The target was an archaeal protein containing a PRC-barrel domain, and the sequence used may represent just one domain of it. The binder was a nanobody (VHH).

Target sequence: MNTDEERYEELFGKLVVNNYGRAIGLLEKLYIDRQTGMIKFLGVRLNNDAPEEIVSMFSVDDEGMLLVPKEYVLSMRDFVIIRTPRPEE

Starting nanobody sequence: QVQLVESGGGLVQSGDSLRLSCTASGRLSDFLLPGWYRQAPGKRRELVADILDSGNPNYADSVKGRFTISRDNTKDTVYLQMNSLKPEDTAVYYCNAWMLSEERDYWGKGTQVTVSS

Predicted complex (target, then binder):
Amino acid sequence: MNTDEERYEELFGKLVVNNYGRAIGLLEKLYIDRQTGMIKFLGVRLNNDAPEEIVSMFSVDDEGMLLVPKEYVLSMRDFVIIRTPRPEE
Amino acid sequence: QVQLVESGGGLVQSGDSLRLSCTASGRLSDFLLPGWYRQAPGKRRELVADILDSGNPNYADSVKGRFTISRDNTKDTVYLQMNSLKPEDTAVYYCNAWMLSEERDYWGKGTQVTVSS
């Protein structure tokens, strides 16, 4: 829990990209459950041209921060790569 | 006071199905990312499934194809349909959702699912 939080904090300011190569914004915040210490969401400050189809899948907070659930994170190296949900066919 | 209340747990045999329900005492639409976690003895609590407001579900790899999450906002309820149950699915299952206005998680008390071999 704390180790994961420290790793994510090292990535603040890094670009967030979806798994199809579309830039979303910059990682700026973590939302953490106070009882368990688990990270629930990454807070992403959106680029002006963030794709609307991705933005509409997730909620935003009162500051306009996109809330990406932690389990949507695929990779955390030079970029934060997130999985966009796919509809069931 | 807002609560998440689980039901539907029980003792079943391998291959059986169960459906868990989680009902919010307020409005489910006031929560984000309602979903299910489970914890087996000696293990960490792990995500099983959750669902975005857009309706897109997410599943742990171990349950894909067997479990289905859905929500019904008119009943303030999220469901977990569990098919083809295995002994490895034995755990306490917890409902979870985040209330954005309070910036905190809400958890149910949990319901036991036991799958005999």
């Amino acid at each position: 829990m704390n180790t994961d939080e420290e790793r994510y904090e090292e990535l603040f300011g890094k670009l967030v990209v979806n798994n199809y190569g579309r830039a979303i914004g910059l990682l700026e915040k973590l939302y953490i459950d106070r009882q368990t210490g688990m990270i629930k969401f990454l807070g992403v400050r959106l680029n002006n041209d963030a794709p609307e189809e991705i933005v509409s899948m997730f909620s935003v907070d009162d500051e306009g921060m996109l809330l990406v659930p932690k389990e949507y994170v695929l990779s955390m190296r030079d970029f934060v790569i997130i999985r966009t949900p796919r509809p069931e066919e | 006071q807002v609560q998440l209340v689980e039901s539907g747990g029980g003792l079943v045999q391998s291959g059986d199905s169960l459906r868990l329900s989680c009902t919010a005492s307020g409005r489910l639409s006031d929560f984000l990312l309602p979903g299910w976690y489970r914890q087996a003895p000696g293990k960490r609590r792990e995500l099983v499934a959750d669902i975005l407001d857009s309706g897109n579900p997410n599943y742990a790899d171990s349950v894909k194809g067997r479990f289905t999450i859905s929500r019904d906002n008119t009943k303030d309820t999220v469901y977990l349909q569990m098919n083809s149950l295995k002994p490895e699915d034995t755990a306490v299952y917890y409902c979870n959702a985040w209330m954005l206005s309070e910036e905190r998680d809400y958890w149910g008390k949990g319901t036991q699912v036991t799958v005999s071999s």

Residues are numbered sequentially along each chain, not by an antibody convention. Every structure and binding effect described here was predicted by computer, and none was measured.

The site spanned strands, helices and loops. The target's strands supplied Y31, I32, K40, F41, L67 and P69, its helices included M57, E71 and Y72, and its loops added D33, F58, S59, D61, R83 and P85. In the starting complex, the nanobody's CDR1 rested on target F41, CDR2 ran from target M57 to R83 and P85, and CDR3 lay across the strands, where binder D105 formed a salt bridge with target K40. Each variant was made from the running best, initially the starting design, and compared with it.

## Variant 1: L52->M

Our model estimated that L52->M, in CDR2, diminished binding. The binder's leucine had nestled against target F58, P69 and Y72. Methionine kept these neighbours and also reached M57, so a wider reach did not help. A compact, branched side chain probably suited this hydrophobic patch better than a flexible one. L52 was retained.

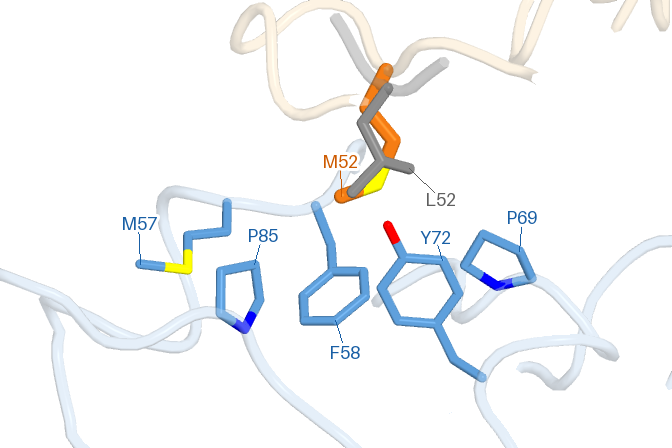
L52->M beside target M57, F58, P69, Y72 and P85, with the old side chain in gray, the new one in orange and target residues in blue. The close-ups each come from a single predicted structure, whose polar contacts are dashed; a bond that most other predictions lack is treated as absent in the text.

## Variant 2: N56->Y

Predicted affinity after N56->Y, also in CDR2, stood above that of the running best. Asparagine had rested only on target P85, whereas tyrosine lay against M57 and Y72 as well. Methionine, tyrosine and proline all offer nonpolar surfaces that an aromatic ring can cover, which plausibly explained the gain. This variant became the running best.

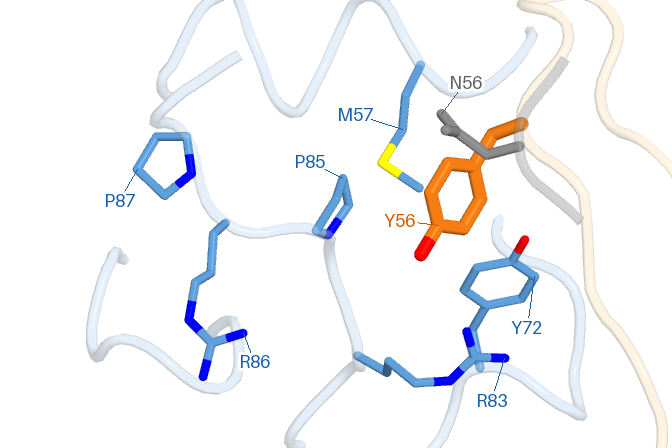
N56->Y with target M57, Y72, R83, P85, R86 and P87.

## Variant 3: L33->R

The modelled interaction with the target suffered greatly in the L33->R variant. This CDR1 leucine had leaned on target F41 and P69, but with arginine the binder could no longer be placed reliably. A long, charged side chain was probably a poor match for those nonpolar rings, and the mutation was discarded.

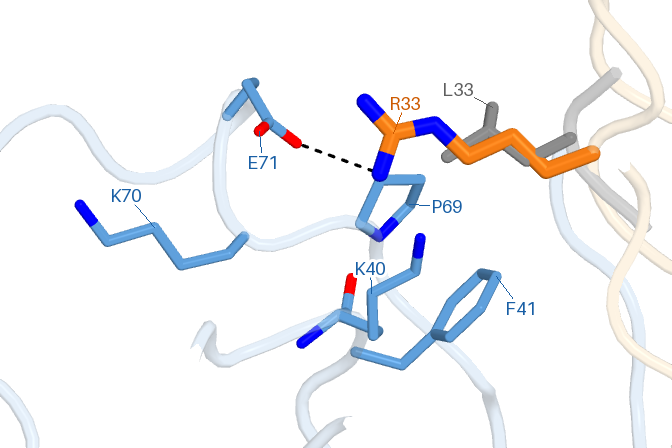
L33->R with target K40, F41, P69, K70 and E71.

## Variant 4: Y56->S

On this prediction, Y56->S would make binding weaker. Where the binder's tyrosine had covered target M57, Y72 and P85, serine only grazed Y72 and P85. Serine kept a hydroxyl group but was probably too short to span the patch, so Y56 stayed.

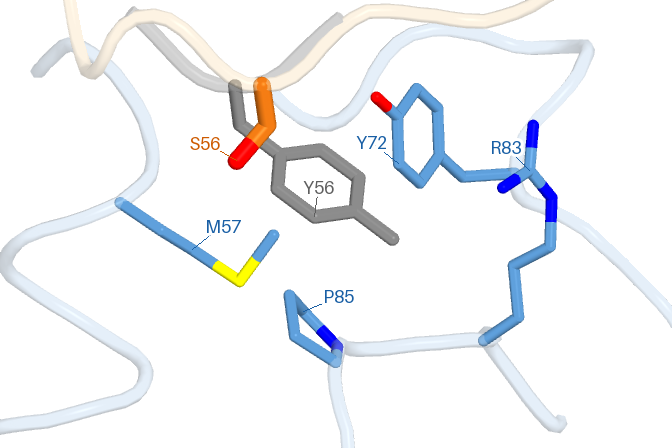
Y56->S with target M57, Y72, R83 and P85.

## Variant 5: L52->F

Computationally, the binder carrying L52->F bound far less well than the running best. In that design, L52 sat among target M57, F58, P69 and Y72, while the phenylalanine variant yielded no trustworthy complex. Both side chains are hydrophobic, so the likely difficulty was fitting a broad, rigid ring into the space leucine occupied. The mutation was dropped.

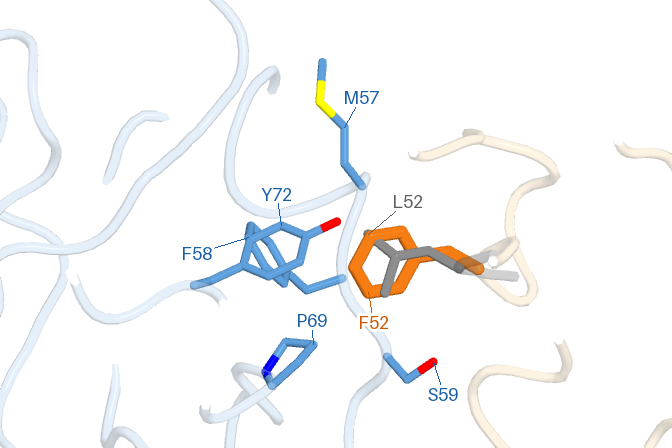
L52->F with target M57, F58, S59, P69 and Y72.

## Variant 6: L32->F

Our model estimated that L32->F, in CDR1, sharply diminished binding. Leucine had lain against target F41 and S59, and with phenylalanine the binding arrangement became uncertain. Although an aromatic partner for F41 is chemically reasonable, there may have been no room for one. L32 was kept.

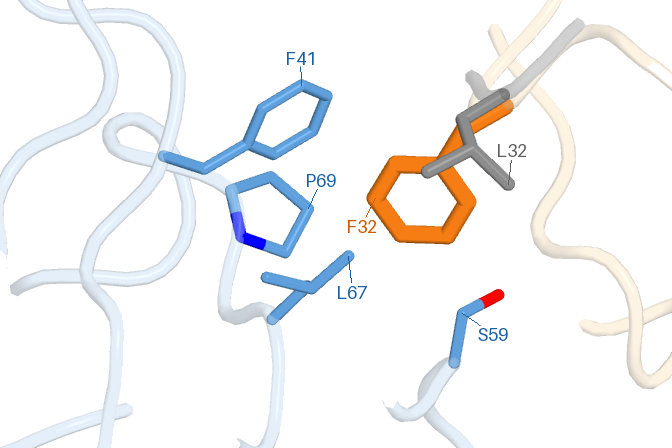
L32->F with target F41, S59, L67 and P69.

## Variant 7: N96->W

Predicted affinity after N96->W, in CDR3, fell below that of the running best. Asparagine had formed a hydrogen bond with target K40, and tryptophan merely pressed against that lysine. The effects also spread: binder D105 lost both its salt bridge and its packing with K40, and binder W98 lost contact with target Y31. The bulky ring seemed to have disturbed its neighbours, and it was not adopted.

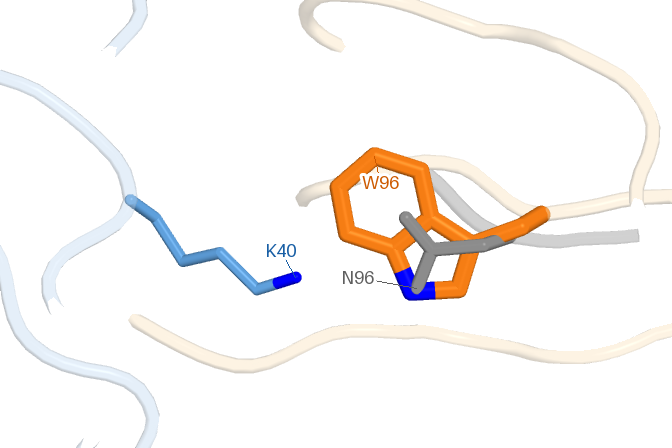
N96->W beside target K40.

## Variant 8: N96->P

With N96->P, the predicted interaction was essentially unaffected. Proline gave up the hydrogen bond to target K40 and made no lasting contact of its own, while binder R104 gained packing and a hydrogen bond with target Q35. Either the original bond contributed little or the new contacts made up for it. With no clear gain, N96 remained.

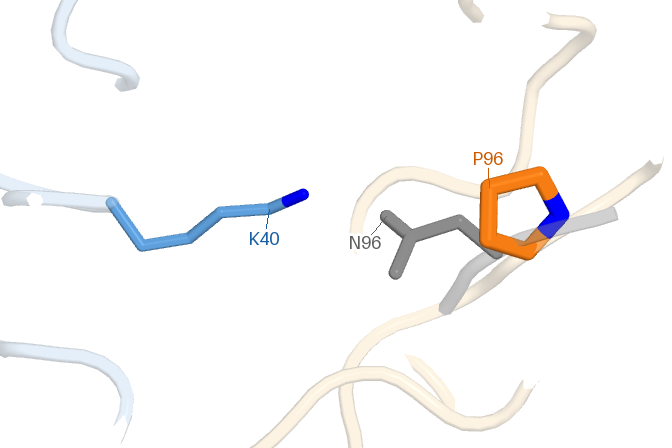
N96->P beside target K40.

## Variant 9: Y56->F

On this prediction, Y56->F would leave binding about the same. Phenylalanine covered target M57, Y72 and P85 just as tyrosine had, and binder N58 picked up a contact with Y72. Since the two side chains differ only by a hydroxyl group, the ring appeared to be the useful feature. The running best kept Y56.

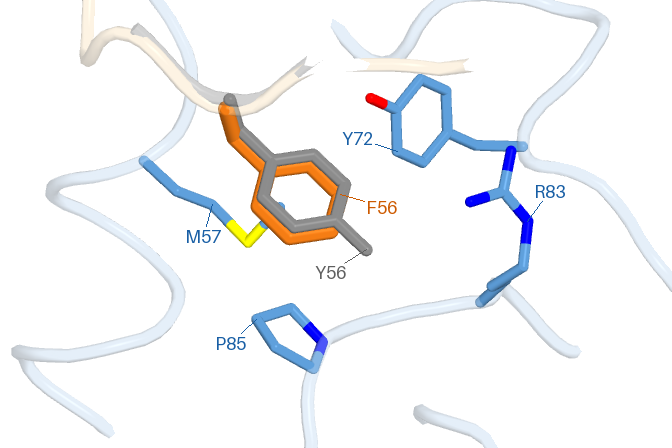
Y56->F with target M57, Y72, R83 and P85.

## Variant 10: N58->Q

Computationally, the binder carrying N58->Q in CDR2 bound less well than the running best. Glutamine preserved asparagine's hydrogen bond to target R83 and added contact with Y72, so the contacts alone did not explain the loss. Holding a longer, more flexible side chain in place may have carried a cost. The mutation was set aside.

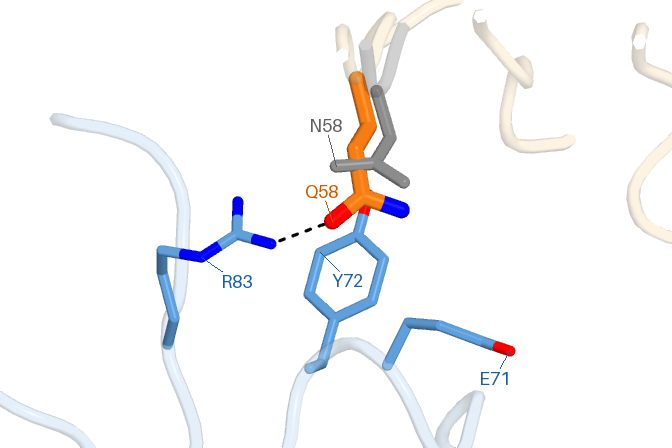
N58->Q with target E71, Y72 and R83.

## Variant 11: L52->N

Our model estimated that L52->N greatly diminished binding, and it could not settle on a complex. Asparagine is close to leucine in size, but its amide would have faced target M57, F58, P69 and Y72, which offer few polar partners. Together with the methionine and phenylalanine variants, this suggested that both shape and hydrophobicity mattered. L52 stayed.

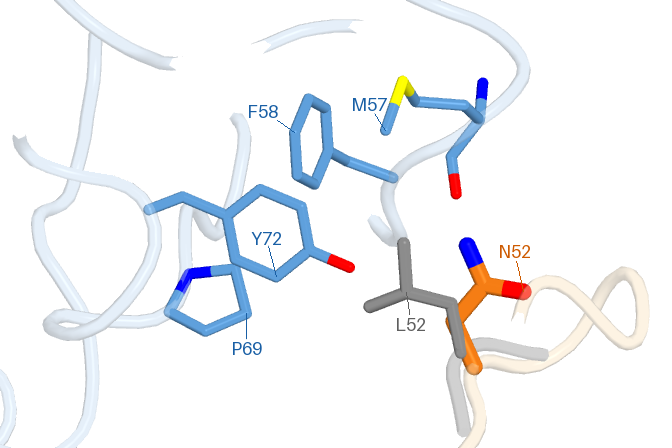
L52->N, with the variant laid onto the earlier design's pose, beside target M57, F58, P69 and Y72.

## Variant 12: P57->T

Predicted affinity after P57->T, in CDR2, stood roughly level with that of the running best. Proline and threonine each only brushed target Y72, consistent with a position at the margin of the interface. A hydrogen bond between binder D53 and target S59 disappeared without an evident net penalty. P57 was retained.

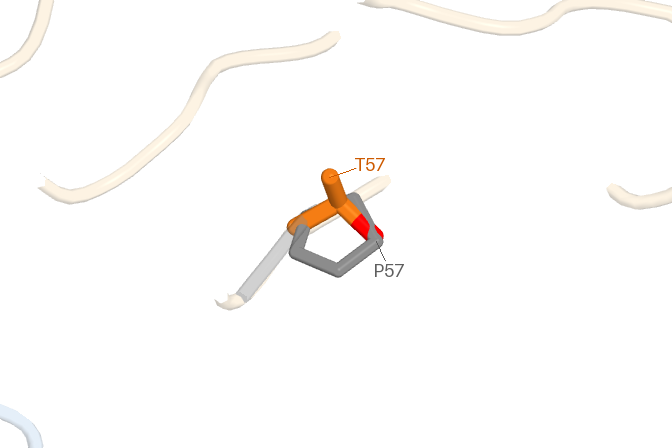
P57->T, with no target residue close enough to be drawn.

## Variant 13: P34->V

The computed interaction suffered severely with P34->V, in CDR1, and no dependable complex emerged. The proline had made no persistent contact with the target, so direct contacts could not explain this result. Proline restricts the backbone, and here it may have held the adjacent binder residues L32 and L33 in position against target F41. The mutation was rejected.

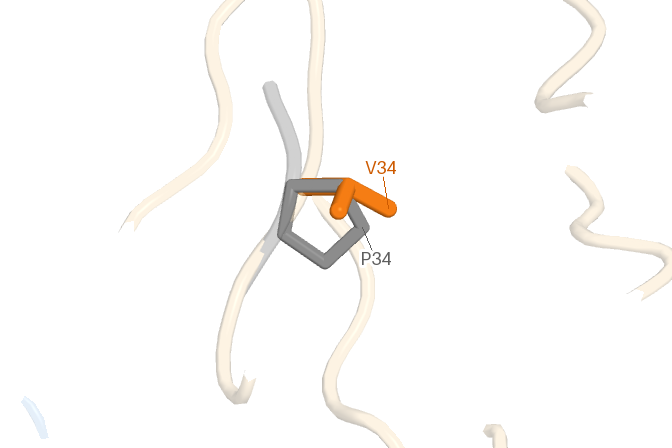
P34->V, with no target residue close enough to be drawn.

## Variant 14: W98->I

On this prediction, W98->I would make binding much weaker. The CDR3 tryptophan had spread across target Y31, I32, D33, K40 and F41, and with isoleucine the binder's position became unclear. Isoleucine is hydrophobic too, but it probably could not replace a broad ring system that met both aromatic residues and the aliphatic stem of a lysine. W98 was kept.

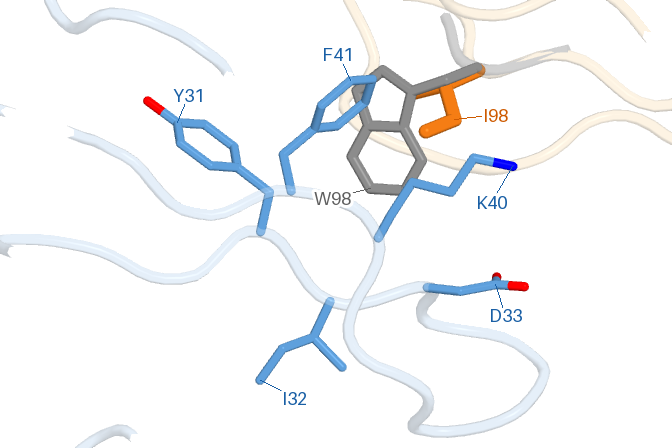
W98->I, with the variant laid onto the earlier design's pose, beside target Y31, I32, D33, K40 and F41.

## Variant 15: L52->Y

Computationally, the binder carrying L52->Y compared very unfavorably with the running best. As with phenylalanine, no credible arrangement replaced the one in which leucine met target M57, F58, P69 and Y72. The similar results for both rings supported the inference that this space was too confined for an aromatic side chain. Leucine was again retained.

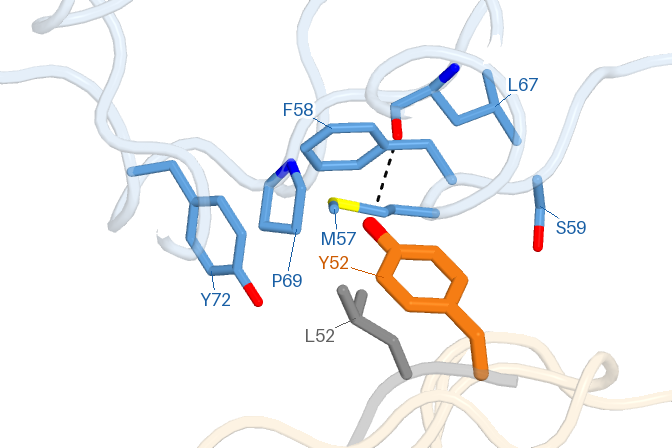
L52->Y with target M57, F58, S59, L67, P69 and Y72.

## Variant 16: Y56->Q

Our model estimated that Y56->Q diminished binding. Glutamine reached target M57, Y72 and P85 but only skimmed them, whereas tyrosine had lain firmly against them. Length alone therefore seemed insufficient: asparagine, serine and glutamine all lacked the flat face shared by tyrosine and phenylalanine. Y56 remained.

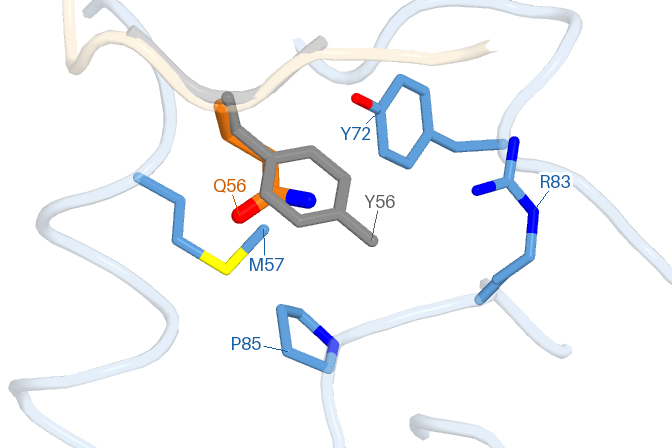
Y56->Q with target M57, Y72, R83 and P85.

## Variant 17: N58->W

Predicted affinity after N58->W rose above that of the running best. Tryptophan gave up asparagine's hydrogen bond to target R83 and instead lay against E71 and Y72. Glutamine had also reached Y72, yet fared worse than asparagine, so the benefit probably came from the broad, rigid surface of the indole ring. This variant, carrying both Y56 and W58, became the running best.

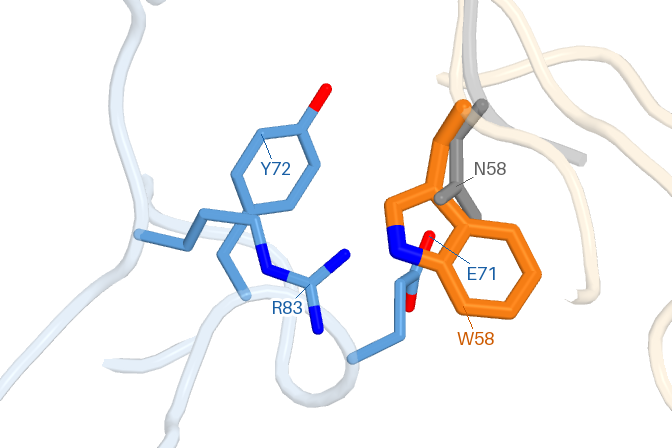
N58->W with target E71, Y72 and R83.

## Variant 18: L100->S

The predicted interaction was largely unaffected by L100->S, in CDR3. In the running best, this leucine touched only target D61, and serine made no sustained contact. A nonpolar side chain gains little from a charged aspartate, which may explain why its removal mattered so little. L100 was left in place.

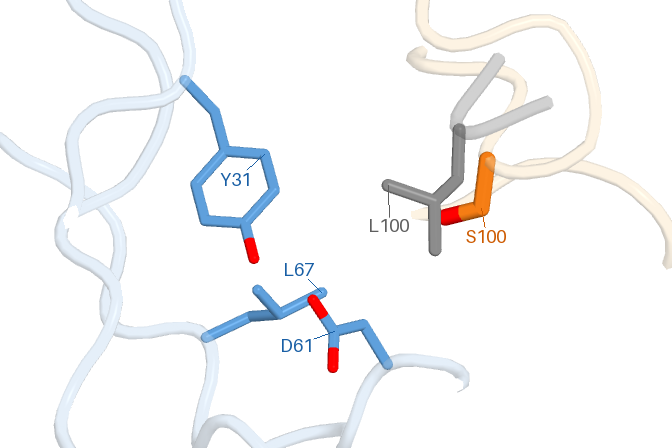
L100->S with target Y31, D61 and L67.

## Variant 19: P57->A

On this prediction, P57->A would make little difference to binding. Alanine, like proline and threonine, made only glancing contact with target Y72. Unlike binder P34, this proline seemed dispensable, but replacing it offered no advantage and the running best was unchanged.

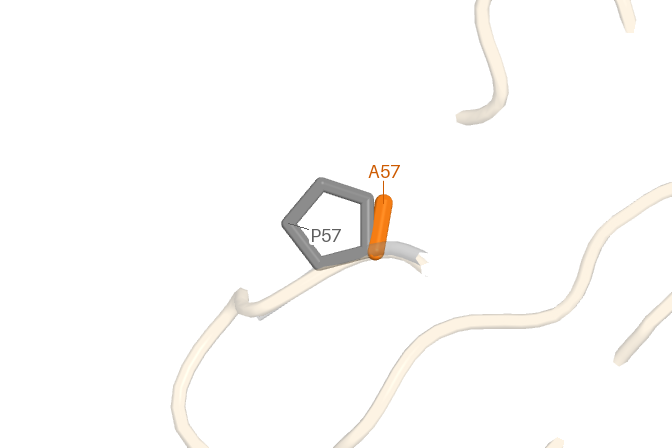
P57->A, with no target residue close enough to be drawn.

## The resulting design

The best design overall was variant 17, carrying N56->Y + N58->W. It was predicted to bind far better than the starting nanobody, and its interface was modelled with confidence.

Final nanobody sequence: QVQLVESGGGLVQSGDSLRLSCTASGRLSDFLLPGWYRQAPGKRRELVADILDSGYPWYADSVKGRFTISRDNTKDTVYLQMNSLKPEDTAVYYCNAWMLSEERDYWGKGTQVTVSS

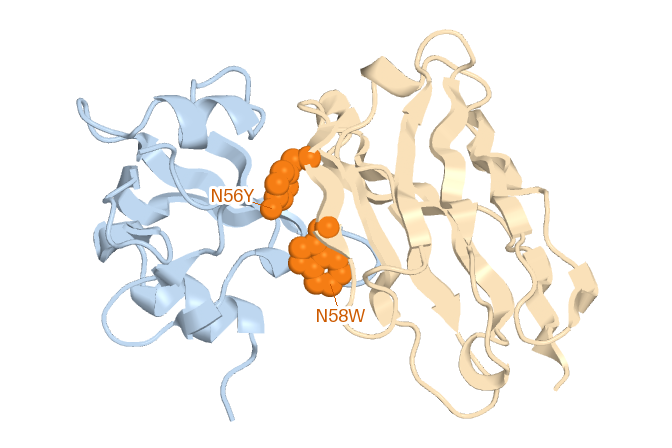
The whole final complex, with the target in pale blue, the binder in pale orange and the side chains that differ from the start as orange spheres.

The predictions favored a binder that covered the target's nonpolar surfaces with side chains of well-matched shape. The core comprised binder L32 and L33 on target F41, L52 among target M57, F58, P69 and Y72, and W98 across the strands around target Y31 and K40. The gains came from aromatic rings on either side of binder P57: tyrosine at 56, or about equally phenylalanine, over target M57, Y72 and P85, and tryptophan at 58 against target E71 and Y72.

Binder P34 appeared important despite lacking steady contact, whereas positions 57 and 100 tolerated the substitutions tried. Individual hydrogen bonds could be lost without a net predicted penalty. The salt bridge from binder D105 to target K40 seemed worth preserving, although no variant tested it in isolation.

The predictions argued against aromatic rings at binder positions 32 and 52, methionine or asparagine at 52, arginine at 33, and valine at 34. They also disfavored non-aromatic polar side chains at 56, glutamine at 58, tryptophan at 96 and isoleucine at 98. What they favored was keeping the leucine and tryptophan core intact and adding flat aromatic surface around target Y72.